Mutations in a nanobody designed against a bacterial ABM domain-containing protein

A proline in a loop, just ahead of a strand and near a helical surface, marked the site on this bacterial ABM domain-containing protein where a nanobody (VHH) was modelled. All structures and binding effects described here were inferred by computation, not observed.

Target sequence: MSIWVILKSQVKSEKYDDLMGFLEKNLPRVRSFPGCFGVSVQRSSDDRTMLFQERWLSRSHHESYLESISQNGVMEALAGFLEKPPEILYLEDVDI

Starting nanobody: EVQLVESGGGLVQAGGSLRLSCVASGITISRNQLAWYRQPPGNERDWVATILLSKTYYADSVKGRFTVSRDNAKNTLYLQMNSLEPEDTATYYCWDNDYDIWGQGTLVTVSS

Folding the sequences together gives this model.
Amino acid sequence: MSIWVILKSQVKSEKYDDLMGFLEKNLPRVRSFPGCFGVSVQRSSDDRTMLFQERWLSRSHHESYLESISQNGVMEALAGFLEKPPEILYLEDVDI
Amino acid sequence: EVQLVESGGGLVQAGGSLRLSCVASGITISRNQLAWYRQPPGNERDWVATILLSKTYYADSVKGRFTVSRDNAKNTLYLQMNSLEPEDTATYYCWDNDYDIWGQGTLVTVSS
């Protein structure tokens, strides 16, 4: 059963526009990674919170993506825009 | 029951070192995102350090002085704190992101 992966990030003061430029270059990479079904991005009105709503085949596929970006420097670059690493939730649909 | 229990806090002189432990029970933490936070007296809880997969991340104020690590055999998260400063005085909490649970905290007091 595919899952939701929700990432909640706190964006450093004055880094929102730079982060947007970074994401424009890098979101195609996550969207094309094996097991990724999609990524949508939302922001709070003050630009301090950014939410990534992602659909993945499994938690293991997402963990493989995280490992890939930890090896190629993308995760380190992303961390430079954030106050701390994102909070990550692995969620299943509720049939109601 | 799932618990995180911190220990190792205490009174230490500026420039000293201290090692905090966070023992998990009822869950296995071997691949979870784990973090240390601290709450200085009268202030909000601040992020200190995170271990995610094979990588560690640190707040700027502690880089080069603090080291987070995990011992899977003991189901324990550690924070090694070196070159302590009075500004490091706080209650230190461990947090497991995957289960969204916190420990009770351990007090660290750094005297000048």
């Amino acid at each position: 059963m595919s899952i939701w992966v929700i990432l909640k990030s706190q964006v450093k003061s004055e880094k929102y526009d730079d982060l947007m430029g970074f994401l424009e270059k890098n979101l195609p990479r996550v969207r094309s990674f094996p097991g990724c079904f999609g990524v949508s991005v939302q922001r709070s009105s003050d630009d301090r919170t950014m939410l990534f709503q992602e659909r993945w085949l499994s938690r293991s596929h997402h963990e493989s993506y995280l490992e890939s970006i930890s090896q190629n420097g993308v995760m380190e670059a992303l961390a430079g825009f954030l106050e701390k690493p994102p909070e990550i939730l692995y969620l299943e649909d509720v049939d109601i | 029951e799932v618990q995180l229990v911190e220990s190792g806090g205490g009174l230490v002189q500026a420039g000293g070192s201290l090692r905090l432990s966070c023992v998990a029970s009822g869950i296995t933490i071997s691949r979870n995102q784990l973090a240390w936070y601290r709450q200085p007296p009268g202030n909000e809880r601040d992020w200190v350090a995170t271990i995610l997969l094979s990588k560690t991340y640190y707040a700027d104020s502690v880089k080069g002085r603090f080291t987070v690590s995990r011992d899977n055999a003991k189901n324990t998260l550690y924070l090694q704190m070196n070159s302590l400063e009075p500004e490091d005085t706080a209650t230190y909490y461990c947090w497991d992101n995957d289960y969204d649970i916190w420990g009770q905290g351990t007090l660290v007091t750094v005297s000048s």

Numbering is sequential along each chain rather than by an antibody scheme. The target's proline, P85, initially lay against binder W47 (framework), T50 and Y57 (both CDR2). Binder Q33 (CDR1) and Y37 (framework) hydrogen-bonded to the same loop, at the P86 backbone and K84, respectively. Binder R31 (CDR1) and D98 (CDR3) formed salt bridges with the target's helical E63 and R59. Each mutant was made from the running best and compared with it.

The predicted effect of Y57N with D98E on binding was a large reduction. Binder Y57 had covered target M75, A79 and P85, and D98 had paired with R59. The mutant could not be placed reliably on the target, so its contacts offered no explanation, although a small polar asparagine would plausibly suit that nonpolar patch poorly.

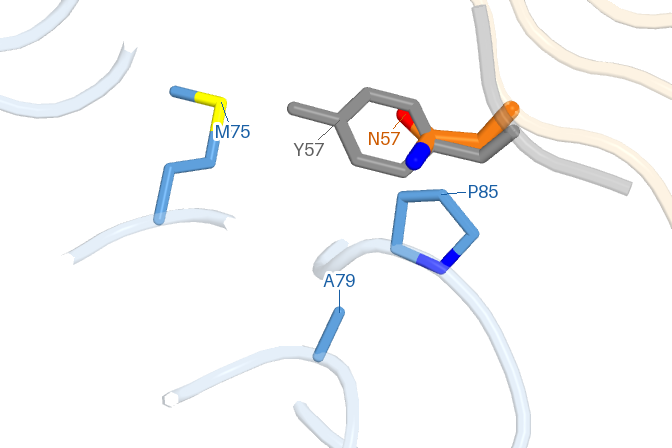
Y57N beside target M75, A79 and P85, with the old side chain in gray, the new one in orange and target residues in blue. Dashes in these pictures mark polar contacts in a single prediction; the discussion ignores those that don't recur across predictions.

N32F with L53V was expected to leave affinity about the same. In CDR1, N32 had only grazed target R59, whereas phenylalanine reached I88 and Y90. In CDR2, valine kept the leucine's contact with L66 and added E67. The extra contacts brought no evident advantage, and neither mutation was kept.

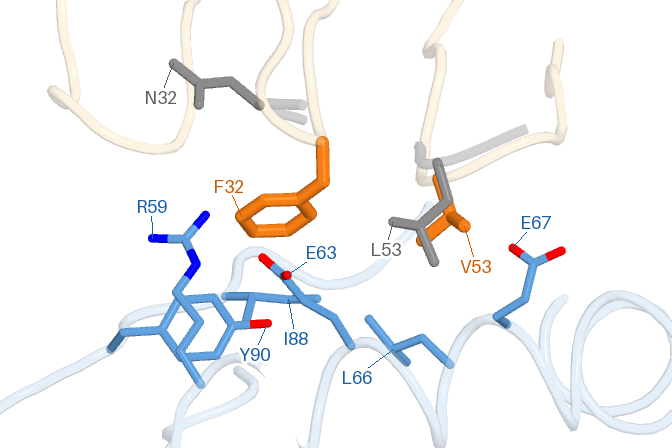
L53V and N32F with target R59, E63, L66, E67, I88 and Y90.

For modelled binding, Y57F with W95R was beneficial, and this mutant became the running best. Phenylalanine covered target M75, A79 and P85 as tyrosine had. In CDR3, W95 had rested against the strand residue E87, whereas arginine formed a salt bridge with it. That pairing may have outweighed the nearby positive charge of target K84, though this mutant alone could not apportion the credit.

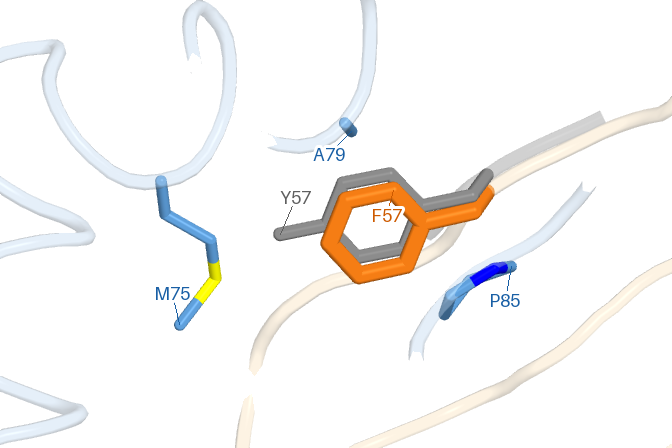
Y57F with target M75, A79 and P85.

With N32M and F57W, the predicted association deteriorated sharply. Methionine found no stable partner. Tryptophan retained target M75 and P85 but lost A79, and binder K55 lost its hold on S70, including a backbone hydrogen bond. The larger ring may have fitted the patch less well.

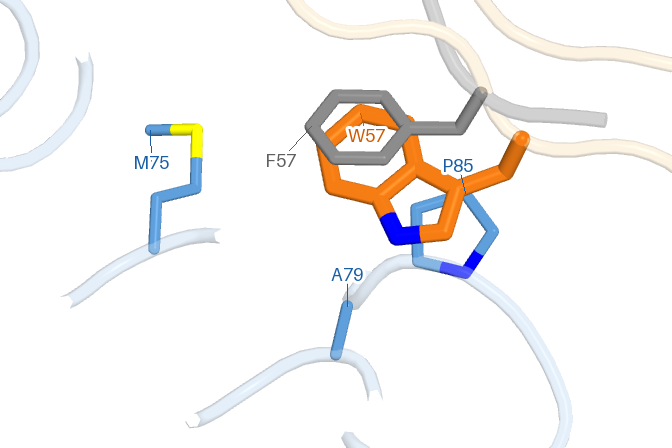
F57W with target M75, A79 and P85.

The computed effect of N32W with L52E was a large reduction in binding. No dependable arrangement of the complex emerged. Binder L52 in CDR2 had lain against target I88, so a charge in that nonpolar setting was a possible cause, as was the bulk added at position 32.

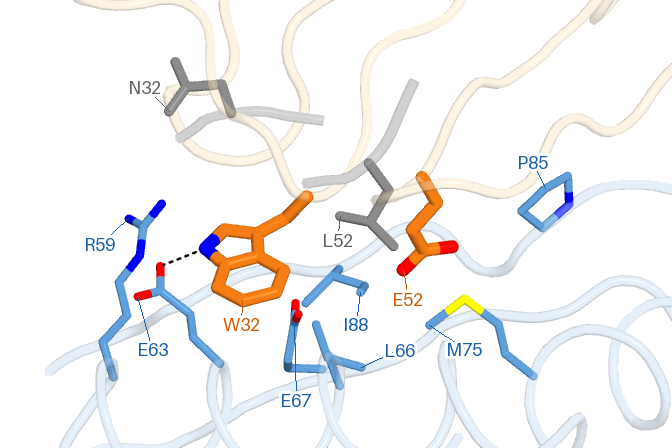
L52E and N32W with target R59, E63, L66, E67, M75, P85 and I88.

T50K with S54N was expected to lower affinity. Lysine stayed against target P85 and bonded to the P86 backbone, but binder Q33 shifted from P86 to I88, and Y37 lost its bond to K84. The longer side chain seemed to disturb its neighbors. In CDR2, N54 gave up the serine's marginal contact with target E67.

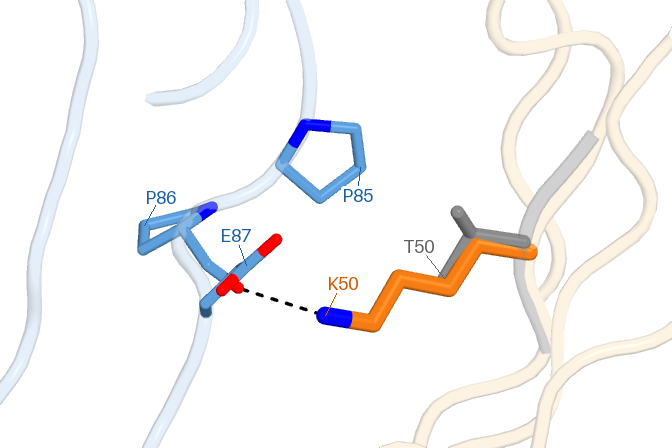
T50K with target P85, P86 and E87.

For predicted binding, D98E alone was beneficial, and it was carried forward. Both acids formed a salt bridge with target R59, so the contacts did not explain the gain, though glutamate's extra methylene may have allowed a more relaxed geometry. In hindsight, Y57N was the likelier liability in the first mutant.

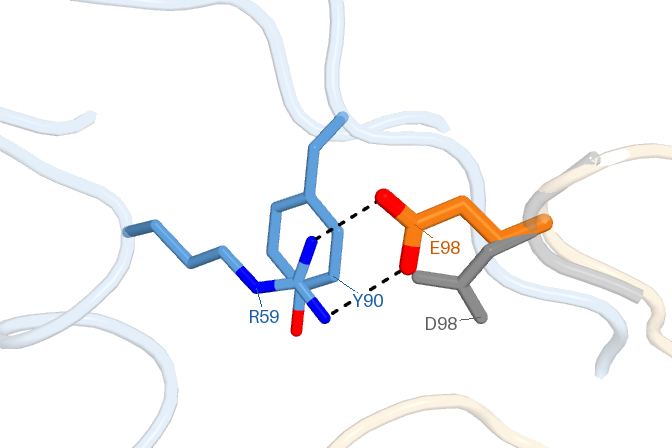
D98E with target R59 and Y90.

With L52I and F57D, the modelled association weakened greatly. Isoleucine kept target L66 but lost I88, while aspartate kept P85 but lost M75 and A79. Both mutations reduced nonpolar coverage, and aspartate probably also paid a price for shedding water beside a hydrophobic surface.

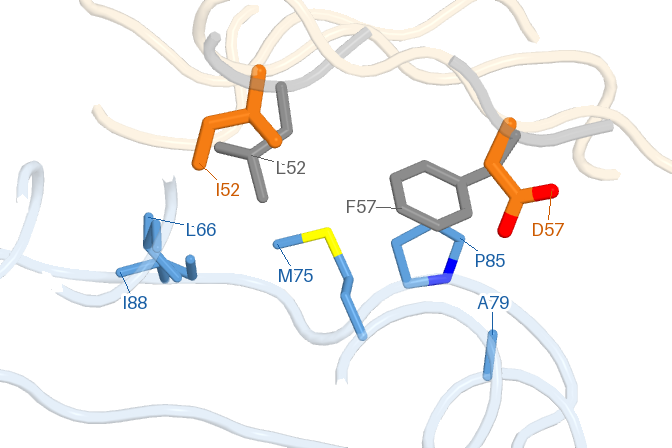
F57D and L52I with target L66, M75, A79, P85 and I88.

The predicted effect of the reversion R95W was a large reduction in binding. Tryptophan again leaned on target E87 without a salt bridge, and a hydrogen bond regained between binder N97 and the I88 backbone did not compensate. This single mutation isolated the value of arginine, most likely its charge pairing with E87.

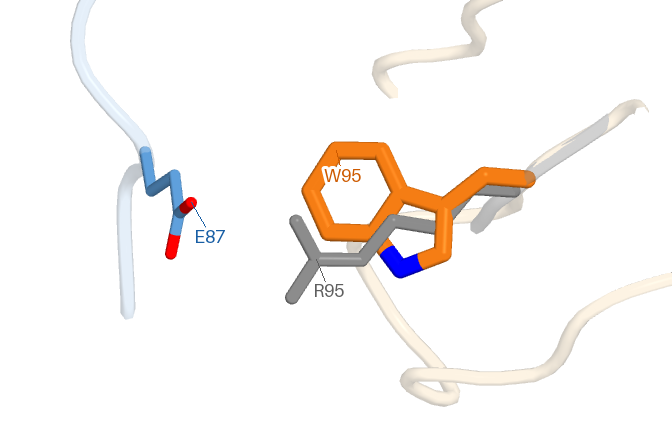
R95W with target E87.

Q33M with E98D was expected to lower affinity substantially. Methionine touched target P85 but could not replace the glutamine's hydrogen bond to the P86 backbone. Aspartate still paired with R59, although it undid an earlier gain. Binder R31 also lost a backbone bond to R59, and L52 lost I88, so the cost may have been spread across the interface.

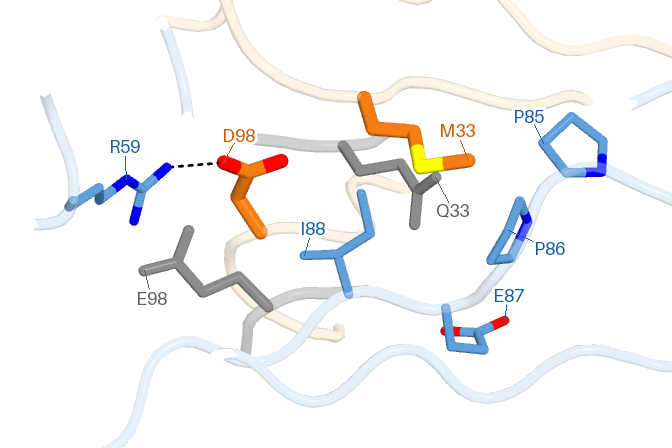
Q33M and E98D with target R59, P85, P86, E87 and I88.

For computed binding, T50V with R95E was strongly detrimental. Valine met target P85 as threonine had, but glutamate made no lasting contact and was presumably repelled by E87. New contacts, including a salt bridge from binder K55 to target E76, did not rescue the mutant.

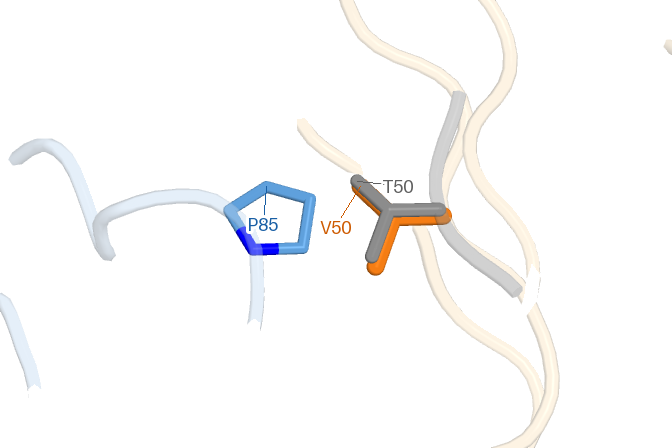
T50V, from the mutant with R95E, beside target P85.

With T50V and N97H, the predicted association deteriorated. Valine again touched target P85, and histidine in CDR3 settled against E87, which asparagine had only brushed. Binder S54 gained a hydrogen bond to E67, but Y37 lost its bond to K84. Valine was never tested alone, leaving its share of the loss uncertain.

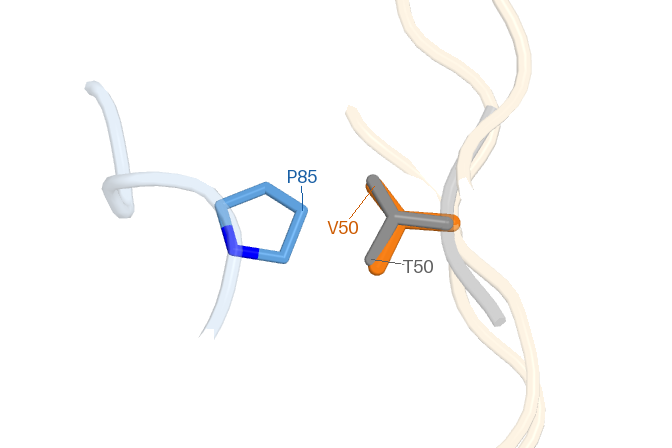
T50V, from the mutant with N97H, beside target P85.

The modelled effect of K55M with Y99F was an improvement in binding, and both were kept in the new running best. In CDR2, lysine had contacted target M75, whereas methionine lay against both M75 and S70. An uncharged, flexible chain plausibly suited this surface better. Position 99 in CDR3 made no consistent target contact before or after, but its contribution could not be excluded.

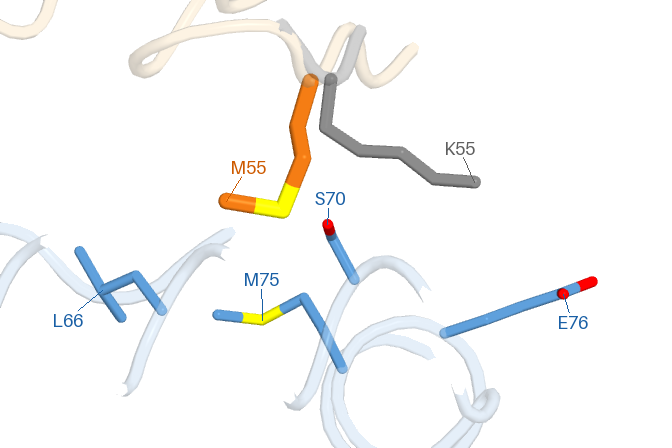
K55M with target L66, S70, M75 and E76.

T50Y was expected to lower affinity sharply. Like the earlier lysine, tyrosine retained target P85 and bonded to the P86 backbone, while binder Q33 moved to I88 and Y37 released K84. The recurrence suggested that a large residue here gained its hydrogen bond at the expense of the existing network.

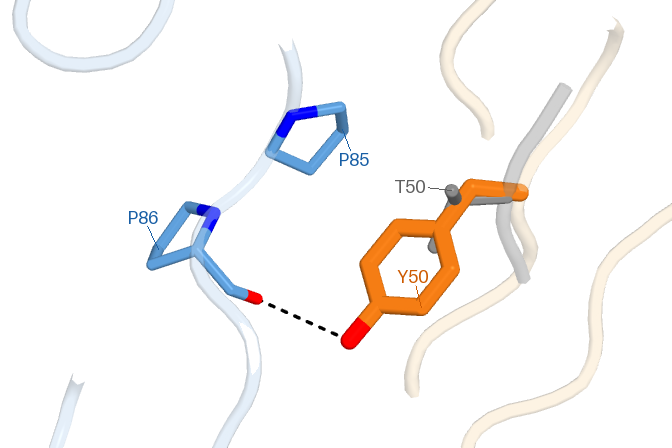
T50Y with target P85 and P86.

For predicted binding, Q33R with R95W was strongly detrimental. Arginine at 33 merely skimmed target P86 and I88, without the glutamine's backbone bond, and tryptophan again forfeited the E87 salt bridge. Binder L52 also came away from L66 and I88. Because R95W had been costly alone, the separate effect of Q33R remained unclear.

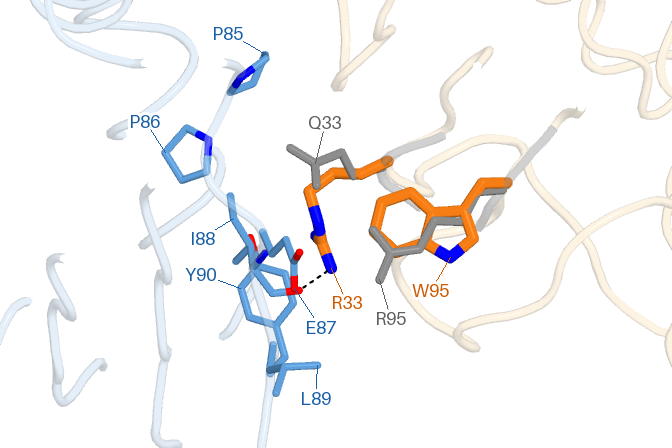
Q33R and R95W with target P85, P86, E87, I88, L89 and Y90.

With T50M, the computed association weakened. Methionine touched target P85 as threonine had, and binder Q33 gained a bond to the I88 backbone. No lost contact accounted for the result, although it fitted the idea of limited room at position 50.

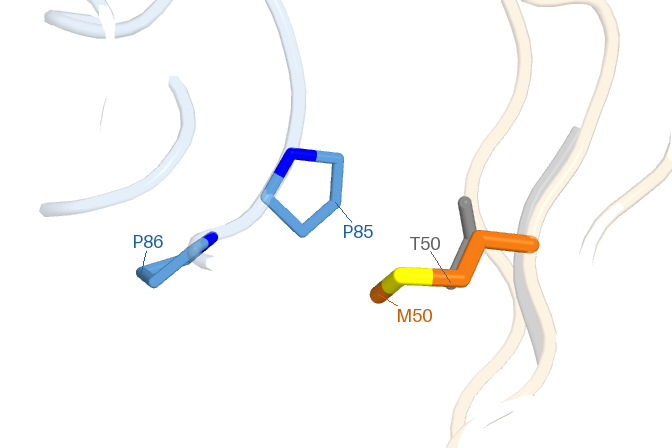
T50M with target P85 and P86.

The predicted effect of N97R on binding was a large reduction. Arginine turned a faint contact with target E87 into a salt bridge, but binder L52 lost L66 and I88. With R95 already serving E87, another arginine may have added little while shifting the binder away from its hydrophobic contacts.

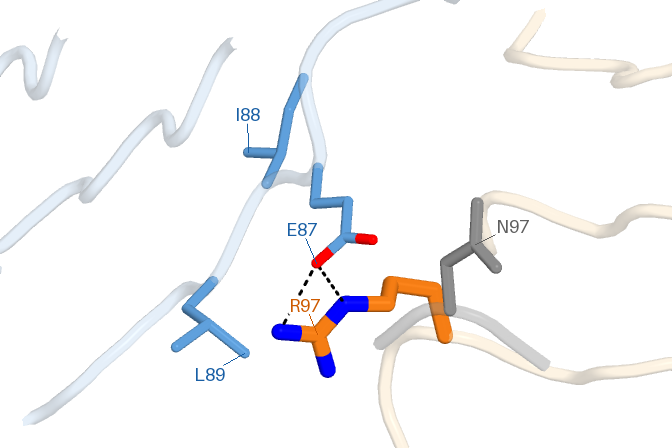
N97R with target E87, I88 and L89.

L52Y with R95L was expected to lower affinity greatly. Tyrosine preserved contact with target L66 and I88 and added a hydrogen bond to Y90, but leucine made no steady contact in place of the E87 salt bridge. Losing R95 could have explained the decline, so tyrosine could not be judged separately.

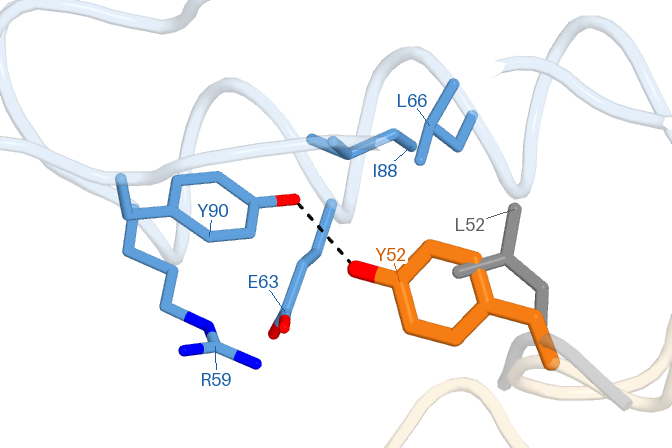
L52Y with target R59, E63, L66, I88 and Y90.

The best design overall carried K55M, Y57F, W95R, D98E and Y99F. It was predicted to bind far better than the starting nanobody, and its interface was modelled with confidence.

Final nanobody: EVQLVESGGGLVQAGGSLRLSCVASGITISRNQLAWYRQPPGNERDWVATILLSMTFYADSVKGRFTVSRDNAKNTLYLQMNSLEPEDTATYYCRDNEFDIWGQGTLVTVSS

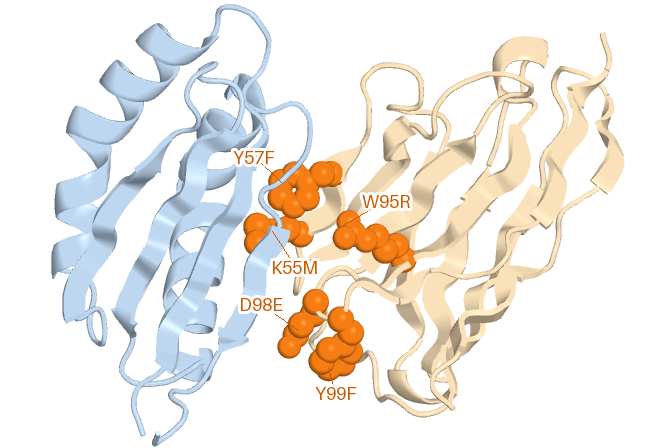
The whole final complex, with the target in pale blue, the binder in pale orange and side chains differing from the start as orange spheres.

The predictions favored a binder with hydrophobic contacts supported by complementary charges. The clearest preferences, each isolated by a single mutation, were arginine at 95 opposite target E87, glutamate rather than aspartate at 98 opposite R59, and a compact threonine at 50 against P85. Less directly, they favored phenylalanine at 57 over target M75, A79 and P85, methionine at 55 against S70 and M75, and leucine at 52 against L66 and I88. The best design also retained binder Q33 and Y37 as hydrogen-bond partners for the target loop, W47 against K84 and P85, L53 along the helix, and R31 paired with E63.

The predictions argued against long or bulky residues at 50, replacing R95, and adding arginine at 97. On the weaker evidence of paired mutations, they also disfavored small polar residues or tryptophan at 57, an acid at 52, and replacing Q33. A new hydrogen bond or salt bridge was not enough when established contacts were lost with it.